# Minibinder variants against a DUF600 family protein

A loop tryptophan is the most distinctive residue of this site on a DUF600 family protein from Pseudomonadota. The site also takes in a β-strand and a helix, with several acidic side chains among them. All structures and outcomes here are computed rather than measured, so the predicted effects on binding may be mistaken.

Target sequence: MMQHTDIEQKIGKILYECGPGNAQKIIVRAEIFSEDDGGKYEFDYLDENGYLDWFDPDGRAIADLTDALIAYKKYFLENNLTNGKSIWSKCEITVDIPEEKININLQYQD

Starting binder sequence: MLKVLEVVDVLLEHGGKKYVFKQVVYDDDGEEYVAVDVDVFDGEKLEPHYNVYVPRDKVENALDLAKKILKILTQ

Predicted complex (target, then binder):
């Protein structure tokens, strides 16, 4: 079970607030660029009927998410949380809107 | 205050698909960055939609950025 932190709560808040009004679940596939200065994202959601669709968050949400994920990577490095692996650059984030729960699945390349 | 400074669209083709890069340059209280929406078409809009964030000082021009993103998306 991944440990919750203030950074994870910030990520959850950003995503909770930027999703479509009818979203039940937000799904983000993220990759932070190798220079830790930008990112690539896919934003999807499940609507109230369980149908999957994509959405465009505003530019502020994308920028804030990028800053938060870079901070999250730094947190892992500073606390030696990679278990001997290279630092992750990709993750899949899910936010369950009714339950207000976040899950971040980190994807290590090495 | 968030302001839009520029909006530029770039179309690139790769592997029989068309990639439309909608690039918006923002200024947020002096911090400039580019947010890019990427749509992919193969005659009709395909399901994947990508969002990309890049600091403004890492962007030479709209075409250069689109080509770099395309390389990332197609590798």

The 75-residue binder pairs its fourth strand with the target strand, through backbone hydrogen bonds from Asn51 to target Tyr41 and from Tyr53 to target Gly39. Its second and third strands face the target helix, and its His49 lies against target Trp54. Each design is made from, and compared with, the best so far, called the working design.

## 1. Asp9Glu

Asp9Glu is predicted to be neutral. Neither acid at this position in the binder's first strand makes a lasting contact with the target, and Asp9 stays.

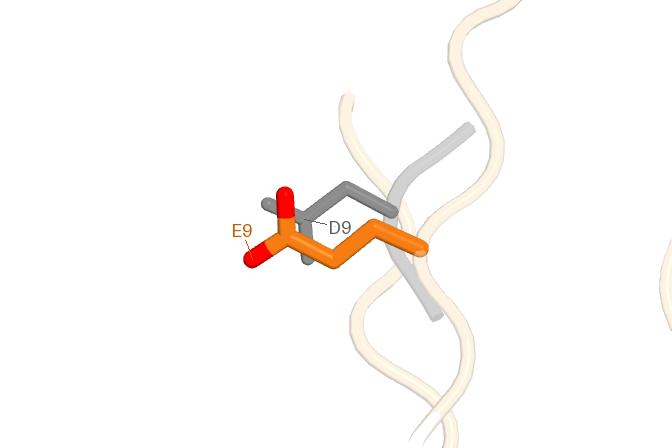
Asp9Glu, with the old side chain gray and the new one orange; target residues, blue in other close-ups, are too distant to be drawn. These views use one predicted model apiece and draw its polar contacts as dashes; a bond that most other predictions lack is treated as absent in the text.

## 2. Tyr33Phe

The predicted effect of Tyr33Phe is large and positive. On the binder's third strand, tyrosine rests on target Gly59 and Ala63 and hydrogen-bonds to the Gly59 backbone. Phenylalanine gives up that bond, keeps the packing and also reaches target Arg60, which gains a salt bridge with binder Glu31. Without the hydroxyl, the ring may settle more comfortably against the helix. The mutation is carried forward.

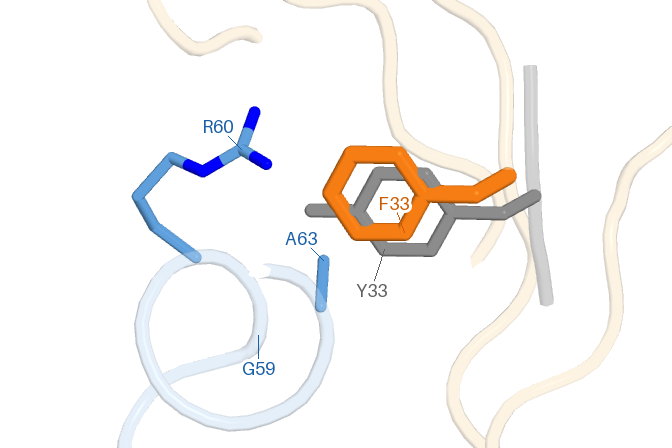
Tyr33Phe with target Gly59, Arg60 and Ala63.

## 3. Val54Tyr

Val54Tyr, in the binder's fourth strand, is expected to help. Valine only grazes target Phe33, whereas tyrosine lies against it and against target Asp36 and Gly38. Binder Lys58 shifts from target Asp37 to Asp36, which also gains a salt bridge with binder Lys68. The larger ring probably covers surface that valine cannot reach. Tyr54 joins the working design.

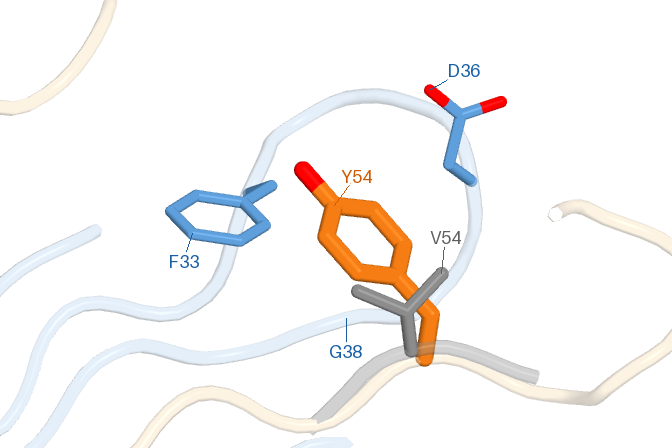
Val54Tyr with target Phe33, Asp36 and Gly38.

## 4. Lys45Ser and Tyr54Asn

The design with Lys45Ser and Tyr54Asn ranks worse. Serine loses only the loop lysine's faint contact with target Trp54. Asparagine reduces the tyrosine's packing to a brush with target Phe33, and binder Lys58 and Lys68 let go of target Asp36. The missing ring is the likelier cause, though neither mutation is tested alone. Both are dropped.

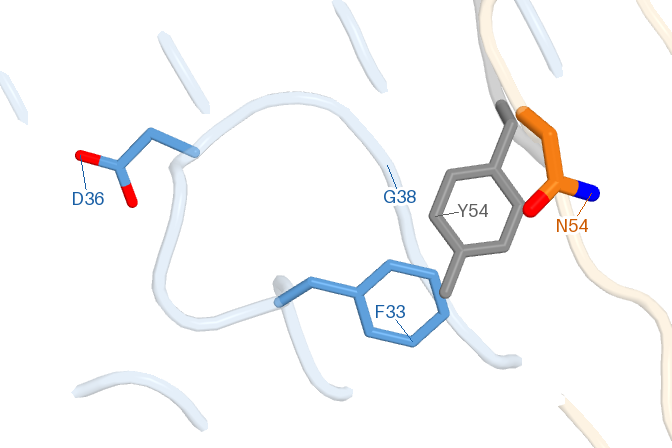
Tyr54Asn with target Phe33, Asp36 and Gly38.

## 5. Tyr54Arg and Lys58Met

Together, Tyr54Arg and Lys58Met are predicted to be strongly deleterious. Arginine still meets target Phe33 and adds a salt bridge to target Asp37 and a hydrogen bond to its backbone. The loop methionine also sits against Asp37, while binder positions 54, 58 and 68 all lose target Asp36. The new polar contacts apparently cannot replace what the ring and lysine provide together. The working design is unchanged.

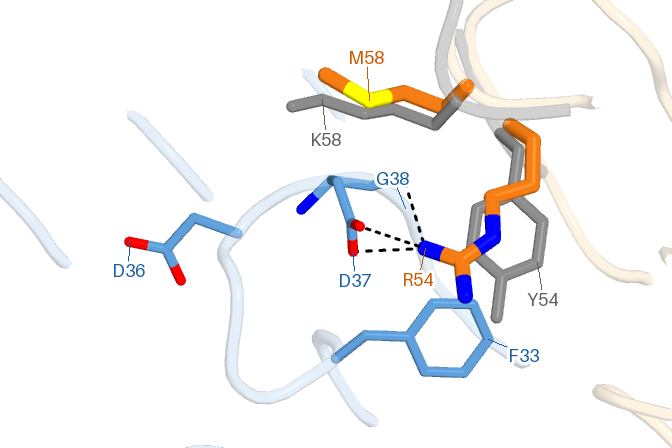
Tyr54Arg and Lys58Met with target Phe33, Asp36, Asp37 and Gly38.

## 6. Ala35Val and Asp37Leu

Ala35Val and Asp37Leu, both in the binder's third strand, are predicted to be beneficial. Alanine scarcely reaches target Gly59, while valine packs against target Ile62. Leucine makes little contact but removes a negative charge beside target Asp56, and binder His49 gains packing and a hydrogen bond there. Better hydrophobic contact, less repulsion or both could account for the gain. Both mutations are kept.

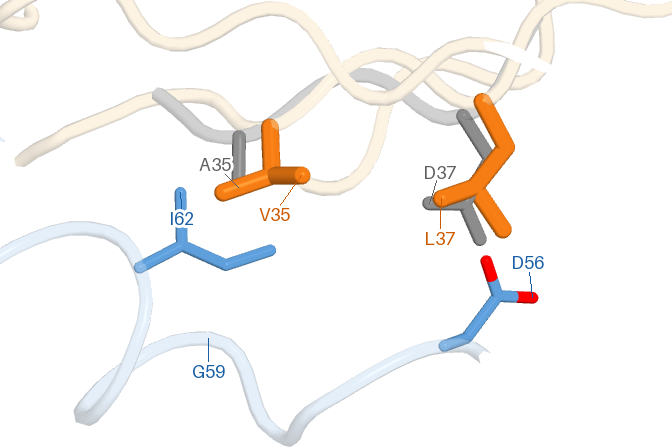
Ala35Val and Asp37Leu with target Asp56, Gly59 and Ile62.

## 7. Asn51Ser and Tyr53Glu

Combining Asn51Ser with Tyr53Glu is expected to hurt considerably. Strand pairing survives, but serine loses the asparagine's contacts with target Ile62 and Asp56. Glutamate still touches target Ile62 and Ala63, loses Gly38, and trades packing against Thr66 for a hydrogen bond. Binder Val35 and His49 lose contacts too. A charge may suit this largely nonpolar patch poorly, although the pair does not isolate that effect. Neither mutation is retained.

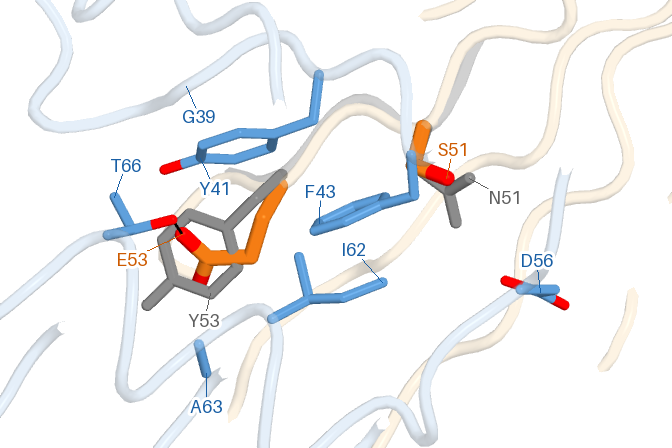
Asn51Ser and Tyr53Glu with target Gly39, Tyr41, Phe43, Asp56, Ile62, Ala63 and Thr66.

## 8. Asp9Glu and Leu37Asn

With Asp9Glu and Leu37Asn, the design ranks about the same. Binder position 9 remains away from the target, and asparagine, like leucine, only skims target Asp56. This suggests that binder position 37 need not be hydrophobic. The working design stands.

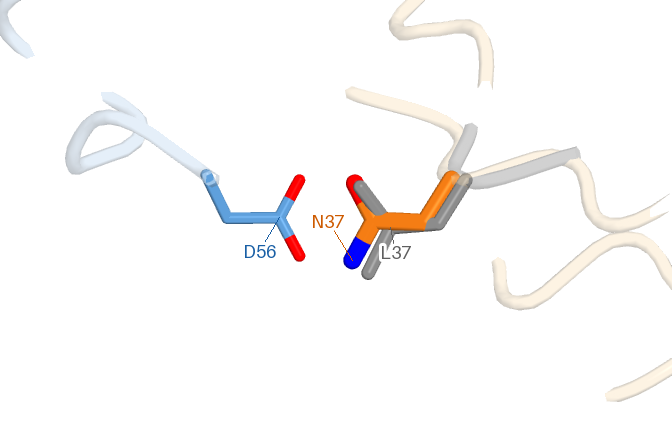
Leu37Asn with target Asp56.

## 9. Asn51Ser

Asn51Ser alone is predicted to be neutral. Serine keeps the backbone bond to target Tyr41 and the contact with Phe43, but loses Ile62 and the hydrogen bond to Asp56. Binder His49 switches its hydrogen bond from target Asp56 to Trp54. That these changes are tolerated points to Tyr53Glu as the main liability in design 7. Asn51 remains.

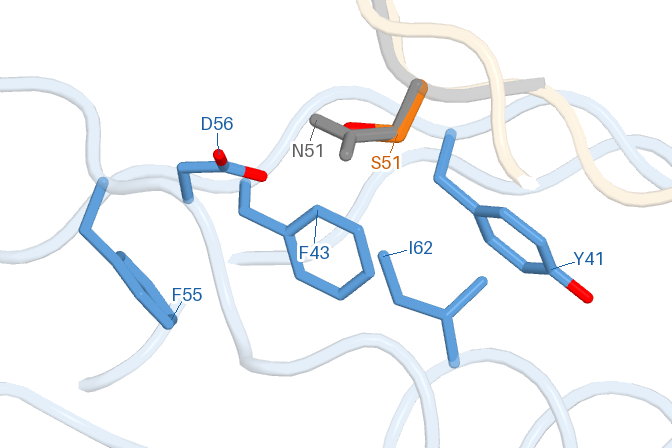
Asn51Ser with target Tyr41, Phe43, Phe55, Asp56 and Ile62.

## 10. Leu37Val

Leu37Val is expected to make little difference. Both side chains have only marginal contact with target Asp56, so shortening this one presumably costs little. Leucine stays.

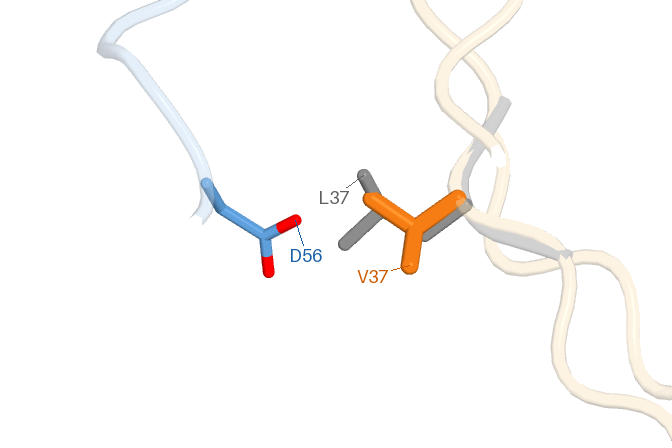
Leu37Val with target Asp56.

## 11. Tyr53Arg

Tyr53Arg has a strongly negative predicted effect. Arginine keeps the strand pairing and contact with target Ala63 and Thr66, adding a hydrogen bond to the Ala63 backbone and a salt bridge to Asp67. However, it loses target Gly38 and Ile62, and binder Glu31 and Phe33 disengage from target Arg60. As with glutamate, a charged chain seems a poor substitute for a ring lodged between strand and helix. Tyr53 is retained.

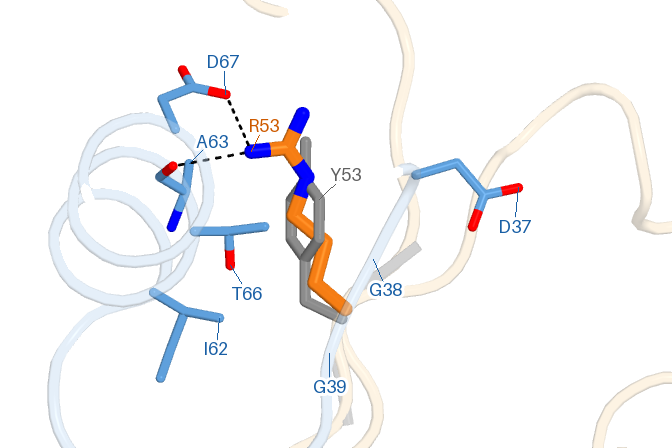
Tyr53Arg with target Asp37, Gly38, Gly39, Ile62, Ala63, Thr66 and Asp67.

## 12. Leu37Lys

Leu37Lys ranks roughly level with the working design. Lysine packs against target Asp56 and forms a salt bridge that leucine cannot make. The contacts do not explain why no gain follows, and the mutation is not adopted.

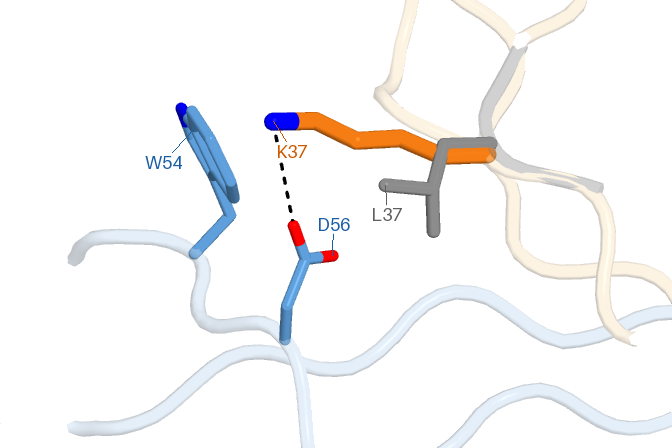
Leu37Lys with target Trp54 and Asp56.

## 13. Asp28Tyr

Asp28Tyr, in the binder's second strand, is predicted to be deleterious. Tyrosine replaces the salt bridge to target Arg60 with a hydrogen bond and packing, while binder Glu31 and Phe33 lose their hold on that arginine. The aspartate may both balance the arginine's charge and position it for these neighbours. Asp28 stays.

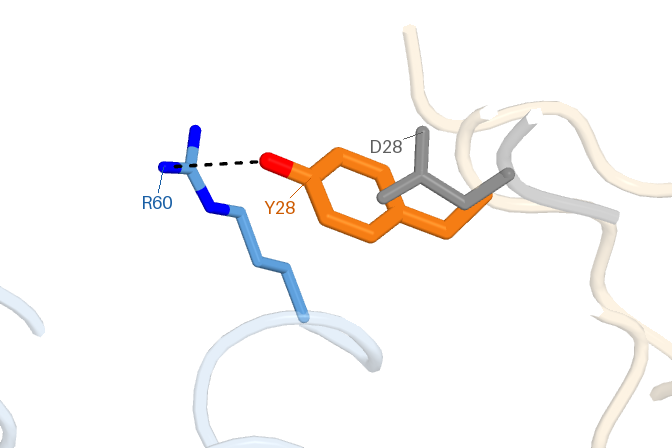
Asp28Tyr with target Arg60.

## 14. Leu2Ile

No appreciable change is predicted for Leu2Ile. From the binder's first strand, both isomers lean on target Arg60, probably offering similar nonpolar surface. The working design keeps leucine.

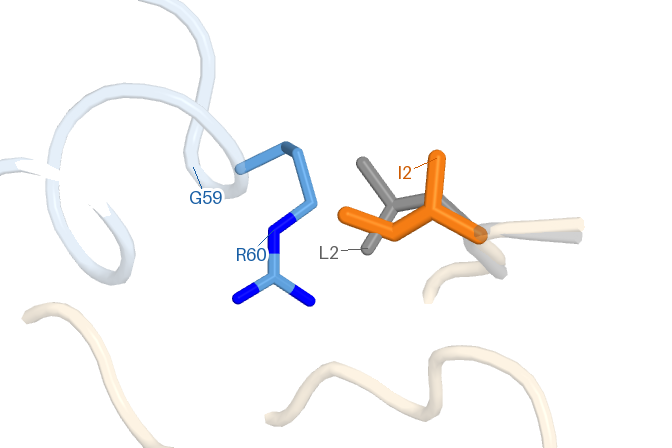
Leu2Ile with target Gly59 and Arg60.

## 15. Pro55Lys

The predicted effect of Pro55Lys is negligible. Proline, in the binder's fourth strand, rests against target Asp37, whereas lysine makes a backbone-to-backbone hydrogen bond with it. The exchange appears even, and Pro55 remains.

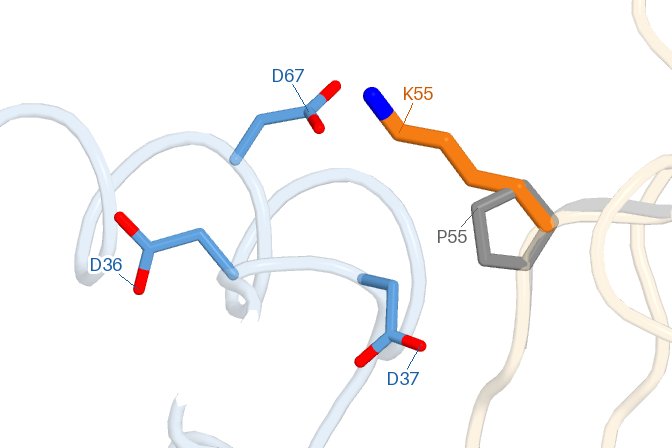
Pro55Lys with target Asp36, Asp37 and Asp67.

## 16. Asp28Leu and Phe33Met

Asp28Leu with Phe33Met is expected to hurt. Leucine touches target Arg60 but cannot pair with its charge, and methionine keeps target Gly59 and Ala63 while losing Arg60. Binder Asp29 takes over from Glu31 in bridging to the arginine, apparently without making up the loss. The result fits design 13, though either mutation could contribute. Both are set aside.

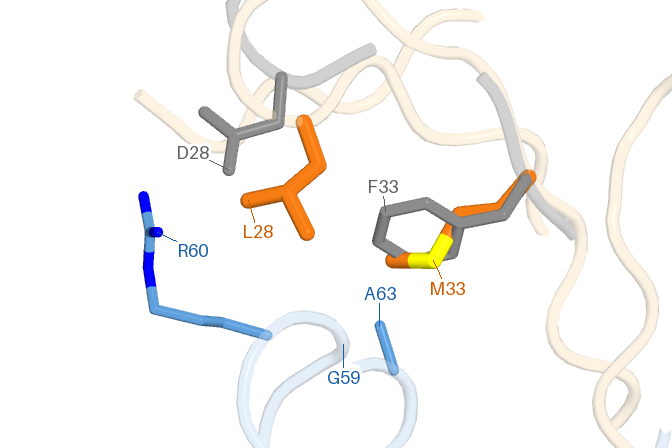
Asp28Leu and Phe33Met with target Gly59, Arg60 and Ala63.

## The best design and what the target favors

Design 6 is the best overall, carrying Tyr33Phe, Ala35Val, Asp37Leu and Val54Tyr. It ranks far better than the start, and its interface is predicted with confidence.

Final binder sequence: MLKVLEVVDVLLEHGGKKYVFKQVVYDDDGEEFVVVLVDVFDGEKLEPHYNVYYPRDKVENALDLAKKILKILTQ

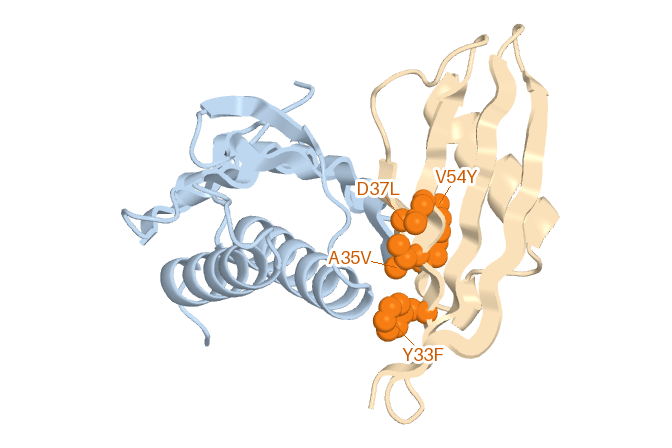
The final complex, with the target pale blue, the binder pale orange and side chains that differ from the start as orange spheres.

The predictions favor a binder that pairs its fourth strand with target Gly39 and Tyr41 and surrounds that pairing with aromatic rings. Binder Tyr53 covers target Gly38, Ile62, Ala63 and Thr66, binder Tyr54 meets target Phe33, and a phenylalanine at binder position 33 lies on the helix. They also favor an acid at binder position 28, facing target Arg60.

Valine at binder position 35 and a non-acidic residue at 37 are favored as a pair, with leucine, valine, asparagine and lysine ranking alike at 37. Binder positions 2, 9, 51 and 55 tolerate the substitutions tried. The changes to avoid are replacing the rings at 53 and 54 with charged or small polar side chains and removing the acid at 28, since such designs rank worse even when they gain hydrogen bonds or salt bridges.